# Reading a nanobody interface: an Asp23/Gls24 family target

The target is an Asp23/Gls24 family protein from Pseudonocardiaceae, or possibly one domain of it. The binding site is mostly helical, with a few loop residues.

Target sequence: MTAGATPDDPGLLAEAIANEVLGHPAVVRLDGGAFGALATHLPGRKVAGVRVTELGEPVEIGVVLRLTGSLPAVTGDLRTRVRAIAGDVPVHVEVTDVDTGEVPSEVDGTAPGTPEQPGKRVG

Starting nanobody (VHH): QVQLQESGGGLVQPGSSLRLSCAASGFTFDDNNMYWVRQAPGKGPEWVSIIIPSIGFKNYATSVKGRFSISRDNPSKTLYLQMNSLRPEDSAVYYCAREDRNPPGDSIFDLLAYRGQGTQVTVSS

Modelled complex:
């Protein structure tokens, strides 16, 4: 894309996309992937899970989805919603995880100190 | 009830300009993304343009970039599409639209379920 920059920038596009994706009922969260590579970097902030370089270029999103239906149907719907913002550009959806909804009641709210029964796990 | 009413279409020659208007009511116009879509006879629907009020973002289909301009007037709840350098392939019924919060499918008309009756644009020499 080289048609003279529209006044606005990949940052506004990325934020609009993030808001739309997060509004989808099957989306648990956006996910920036390994080392946050799936992101758009802006002055003083970043939009994790949405990668936009320029208007008119392909858009990439990373999502964690709920296990609530057909993943191809959800990703197709997400592409359509994103294209309605970004235009007729390729949209790549990376499903980085699928959340089954189980909440570990034994873990007091953090990932680090696993309060799991330490001696029970043999695998 | 969401109500949208398009106007401003007509029969024009190639190279002409038209300005379409869309009167909106029944929802908070100022906070909603608004769209233009079009449909030519015997063809599927085509997304044309979006305007996102919260961030001032506008975007256009590749086929109309540089020729069409979307705008809005919040006090009058009116959406506009300025169409310049019209071509015969721009002939279509034009709809202003608002998205469905829970579209049942992945087509653009599934997403943009709230549309008016449309206004016909015909570009013919």

All structures and outcomes here are computed, not measured. Numbering is sequential along each chain, without an antibody scheme, and residues are the nanobody's unless called the target's. Each trial alters the template, the best design so far, and is compared with it.

## Trial 1: F to V at position 57, N to Y at 59, D to Y at 106, S to Y at 107

What happens when CDR2 and CDR3 change together?

Prediction: Binding is far weaker, with no reliable pose. In the template, F57 rests against target L13 and I85, N59 hydrogen-bonds to the backbone of target I85 and A86, and D106 meets target G76 and T80. Valine may cover the hydrophobic patch poorly, but no substitution is isolated.

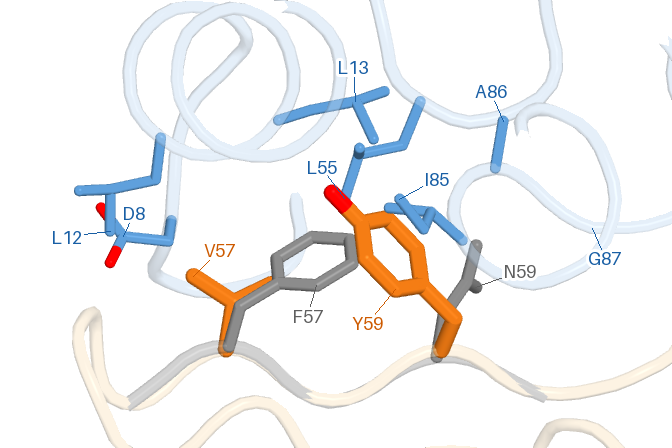
N to Y at position 59 and F to V at 57, overlaid on the template pose near target L13, I85 and A86, with old side chains gray, new ones orange and target residues blue. In every panel, a dashed line is a polar contact in that particular model; the text goes by what most predictions agree on, which may be fewer bonds.

## Trial 2: Y to F at position 35, N to Q at 59, P to R at 103

How does one substitution in each CDR fare?

Prediction: The calculation strongly disfavors the set and cannot place the variant confidently. Template Y35 lies against target A84, while P103 only grazes the surface. The longer glutamine may misalign the hydrogen bonds that N59 makes.

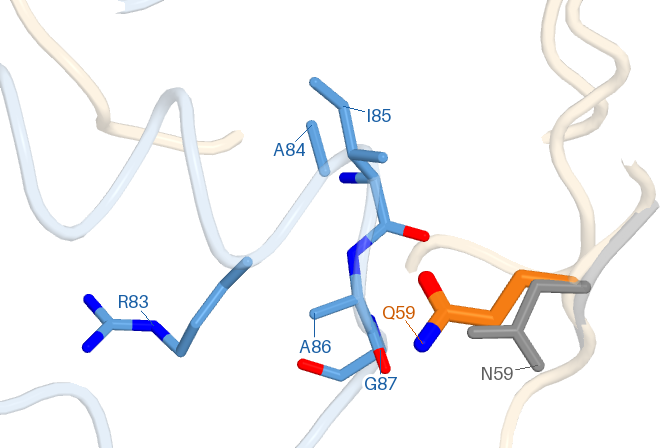
N to Q at position 59, overlaid near target I85 and A86.

## Trial 3: Y to H at position 35, N to S at 102, I to S at 108

What do three smaller, polar side chains do?

Prediction: Computed affinity is lower. The pose shifts, H35 only brushes target A84, and S108 loses isoleucine's faint contacts, while S102 stays marginal. F109 gains contact with target R81, but hydrogen bonds to target A86 and T80 disappear. Poorer coverage of target A84 may contribute.

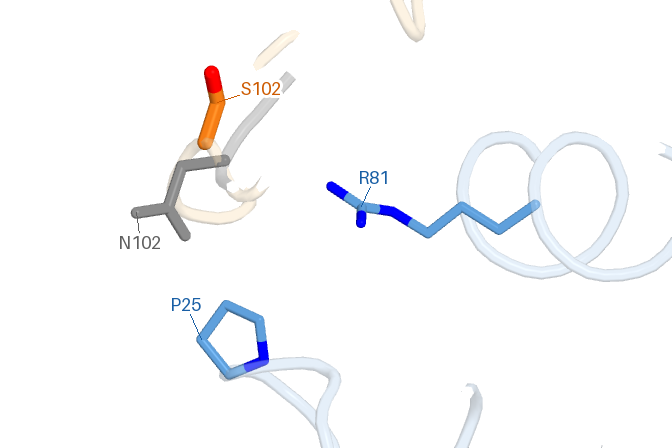
N to S at position 102, near target P25 and R81.

## Trial 4: F to V at position 57, E to Y at 99, N to Y at 102

What if CDR2 gives up a ring and CDR3 takes two?

Prediction: The combination is strongly deleterious, leaving no dependable pose. Replacing E99 removes a negative charge near target E20, yet any relief is outweighed, perhaps by the loss of the F57 ring.

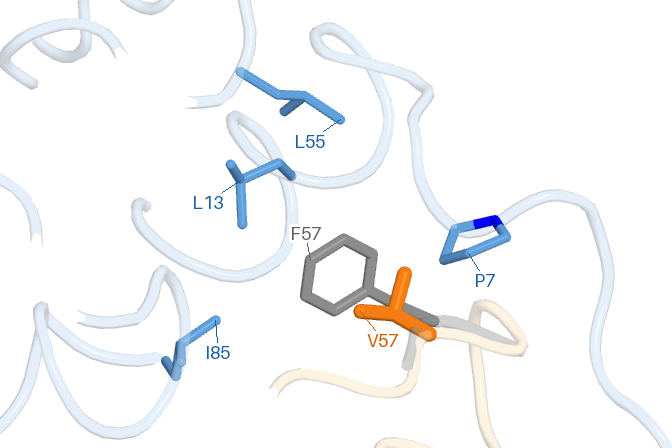
F to V at position 57, near target L13 and I85.

## Trial 5: I to V at position 55, N to S at 102, I to L at 108

Where do these conservative substitutions lead?

Prediction: They are neutral, and the template stays. V55 adds target E15 to its contact with target A16, the S102 backbone bonds to target R81, and L108 finds no steady partner. Gains at target E20 and D77 may be offset as D106 loses its contacts.

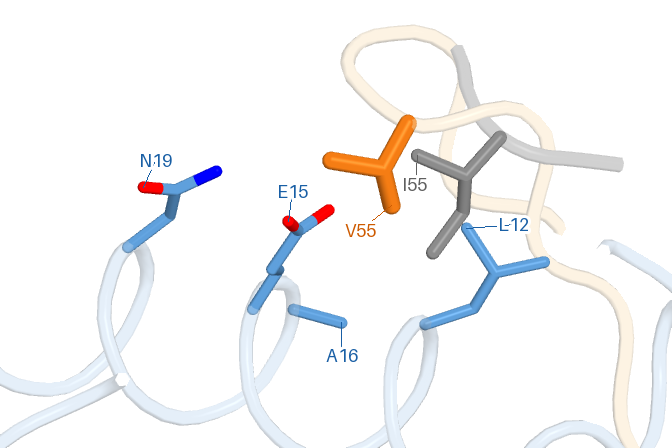
I to V at position 55, near target E15 and A16.

## Trial 6: I to Y at position 55, F to K at 57, P to K at 103

How does the site respond to a tyrosine and two lysines?

Prediction: Modelled binding is much weaker, and the pose is uncertain. Template I55 and F57 cover nonpolar target A16, L13 and I85, plausibly poor surroundings for a charged K57.

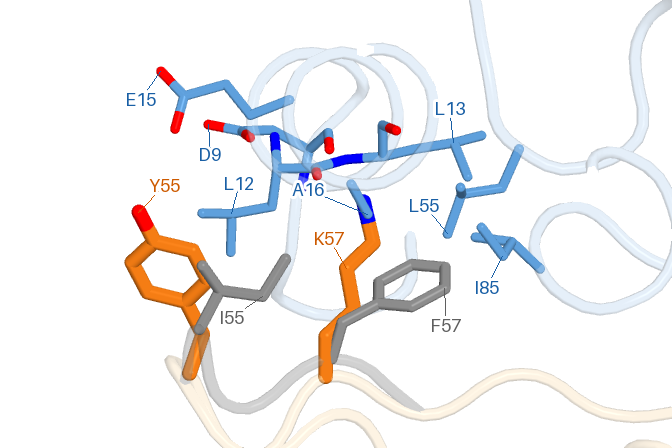
F to K at position 57 and I to Y at 55, overlaid near target L13, A16 and I85.

## Trial 7: I to V at position 50, R to Q at 101, L to Q at 111

What follows from a valine and two glutamines?

Prediction: Expected affinity is far lower, with no trustworthy pose. Template I50 sits against target I85 and L111 against target T80 and R81, while R101 hardly engages. Shortening one hydrophobic side chain and making another polar may loosen both contacts.

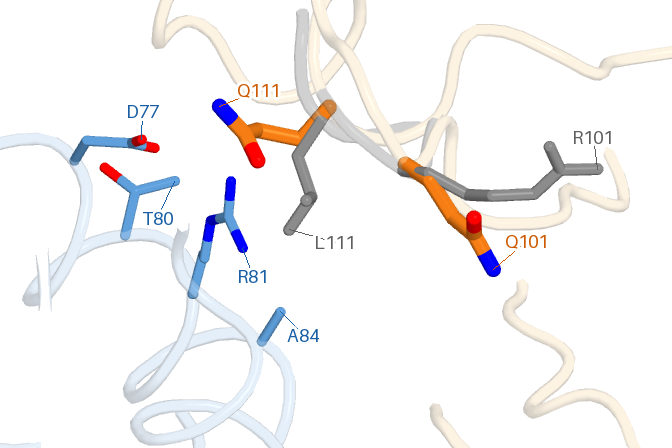
L to Q at position 111 and R to Q at 101, overlaid near target T80 and R81.

## Trial 8: L to Y at position 111

Does an aromatic side chain suit this CDR3 position?

Prediction: The calculation favors it, and the variant becomes the template. Y111 keeps leucine's contacts with target T80 and R81, reaches target A84 and hydrogen-bonds to target E20. A broad ring tipped with a hydroxyl seems to suit this mixed polar and nonpolar surface.

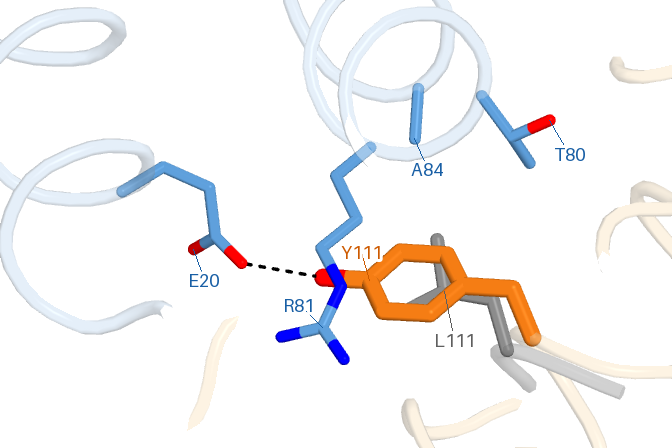
L to Y at position 111, near target E20, T80, R81 and A84.

## Trial 9: I to S at position 108

What does this serine do alone?

Prediction: It is strongly deleterious, and no reliable pose emerges. In the current template, I108 presses on target A84. Small, polar serine probably cannot cover that methyl group.

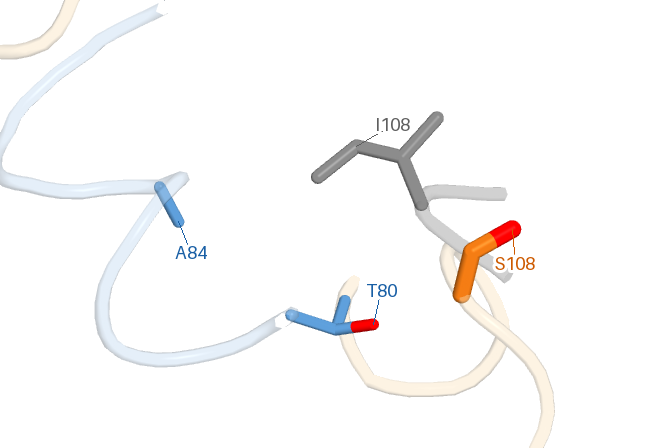
I to S at position 108, overlaid near target T80 and A84.

## Trial 10: Y to F at position 35, I to L at 52, G to S at 56, R to K at 101

How do four modest substitutions add up?

Prediction: Computed binding is weaker. F35 still meets target A84, and K101 keeps a backbone hydrogen bond to target R81. L52 and S56, like their predecessors, only skim the target. These contacts do not explain the decline.

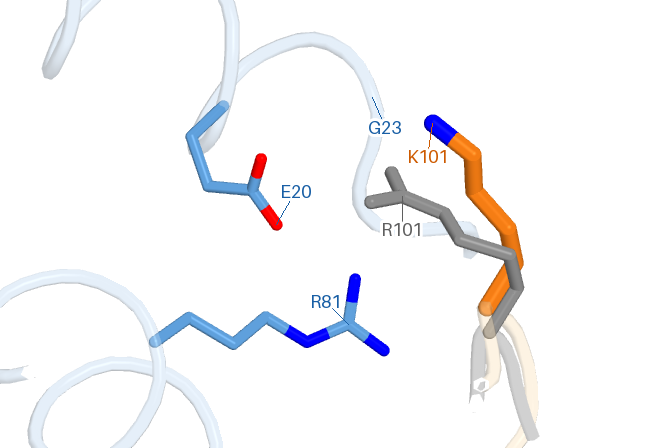
R to K at position 101, near target E20 and R81.

## Trial 11: I to L at position 55, P to Y at 103, D to H at 106

What about an isomer in CDR2 and two aromatic rings in CDR3?

Prediction: Modelled affinity is higher, so all three enter the template. L55 touches target E15 as well as A16, but Y103 has no steady contact and H106 loses a backbone hydrogen bond to target T80. The source of the gain is unclear.

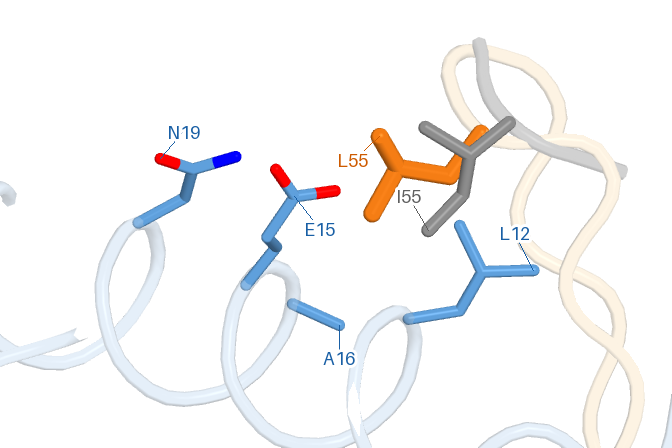
I to L at position 55, near target E15 and A16.

## Trial 12: I to L at position 52, L to Y at 55, R to T at 101

What comes of reshaping CDR2 while removing a CDR3 charge?

Prediction: The variant is heavily disfavored. In a shifted pose, L52 leaves target I85 and Y55 leaves target E15 and A16. T101 retains the backbone bond to target R81 but, being uncharged, cannot keep arginine's salt bridge with target E20. Any of these losses could matter.

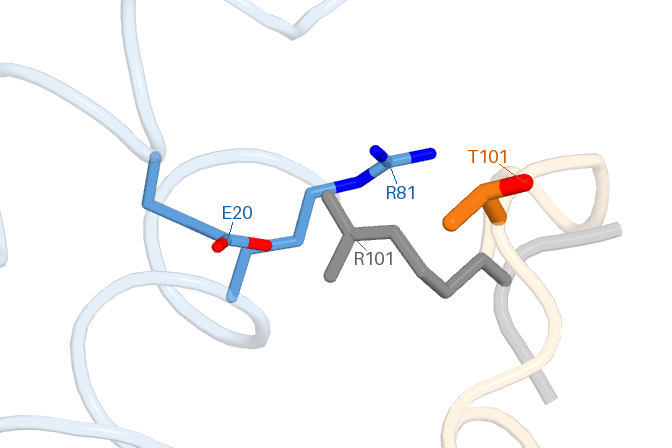
R to T at position 101, near target E20 and R81.

## Trial 13: R to K at position 101

How does lysine alone compare with arginine?

Prediction: Expected affinity is about the same, and R101 stays. Although the pose shifts, K101 preserves the salt bridge with target E20 and the backbone bond to target R81. Either positive side chain apparently serves, suggesting that trial 10's decline involves its other substitutions.

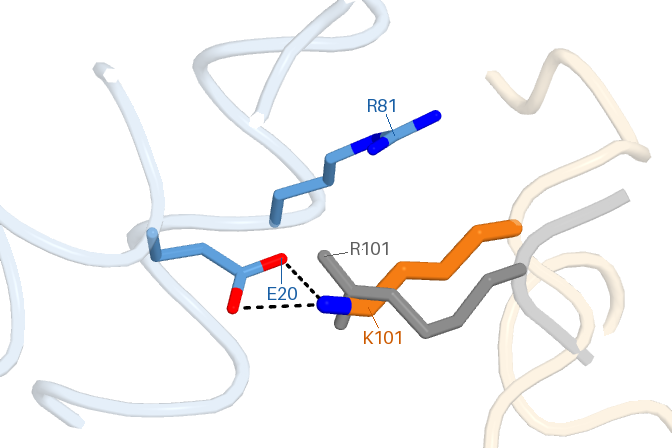
R to K at position 101, beside target E20 and R81.

## Trial 14: Y to N at position 111

What happens when an amide replaces the ring?

Prediction: Computed binding is far weaker. The pose moves, and N111 holds none of tyrosine's contacts with target E20, T80, R81 and A84. Asparagine can form hydrogen bonds but probably lacks the reach and surface needed here.

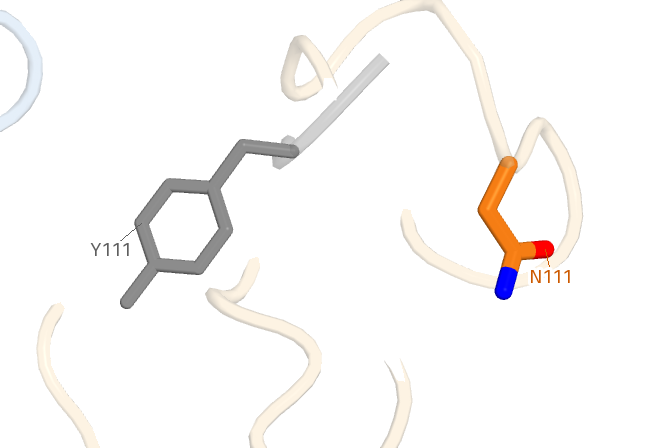
Y to N at position 111, with the template laid onto the variant's pose.

## Trial 15: Y to H at position 35, L to I at 55, G to A at 105, Y to L at 111

How does this set, spanning the three CDRs, perform?

Prediction: It is strongly deleterious. The pose shifts, and L111 retains only target R81 among tyrosine's partners. H35 and I55 still touch target A84 and A16 respectively, and A105 adds contact with target T80. Trial 8 makes losing Y111 a likely contributor.

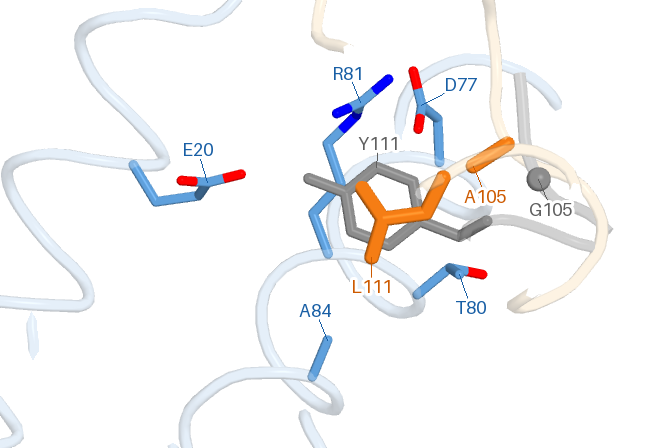
Y to L at position 111 and G to A at 105, near target D77, T80 and R81.

## Trial 16: L to I at position 55, G to A at 105, H to D at 106, I to L at 108

What if two of those substitutions recur in different company?

Prediction: The set is beneficial and is carried forward. The A105 backbone bonds to target D77 and T80, where glycine's reaches only the former, and L108 settles against target A84, which isoleucine merely grazes in this template. I55 gives up target E15, and D106 stays marginal. Elsewhere, F57 gains target A16 and P104 gains target D77. CDR3 may be better seated, though no single substitution earns the credit.

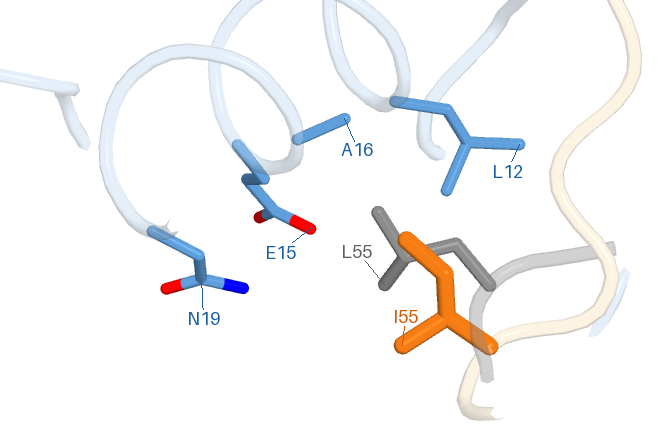
L to I at position 55, near target E15 and A16.

## What the target wants

The trial 16 design is the best overall, with a confidently modelled interface and far stronger predicted binding than the start. Its net changes are Y103, A105, L108 and Y111.

Final nanobody: QVQLQESGGGLVQPGSSLRLSCAASGFTFDDNNMYWVRQAPGKGPEWVSIIIPSIGFKNYATSVKGRFSISRDNPSKTLYLQMNSLRPEDSAVYYCAREDRNYPADSLFDYLAYRGQGTQVTVSS

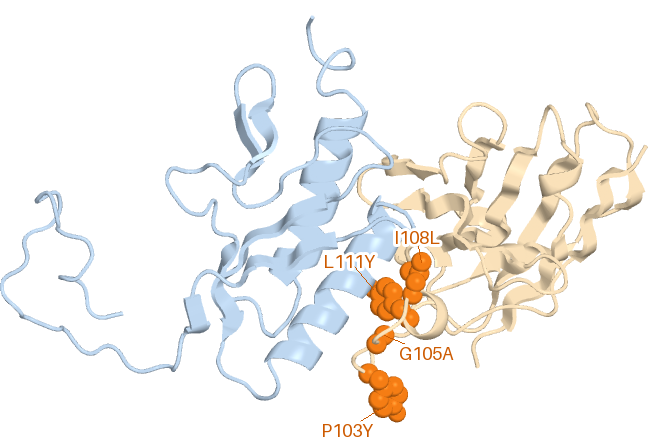
The final complex, with the target pale blue, the nanobody pale orange and side chains differing from the start as orange spheres.

The predictions favor hydrophobic coverage of target L12, L13, A16 and I85 by I50, I52, I55 and aromatic F57, and of target A84 by Y35 and an aliphatic residue at 108. Framework W47 and CDR2's N59 supply hydrogen bonds to the target backbone. In CDR3, they favor tyrosine at 111 across target T80, R81 and A84, although its hydrogen bond to target E20 is absent from the final model. Arginine or lysine at 101 pairs with that glutamate, while the backbone of a small residue at 105 engages target D77 and T80.

The clearest substitutions to avoid are serine at 108 and asparagine at 111. Variants replacing Y35, I50, I52, F57 or N59, or carrying tyrosine at 55 or an uncharged residue at 101, are also disfavored by the calculation, but that evidence comes only from combined substitutions.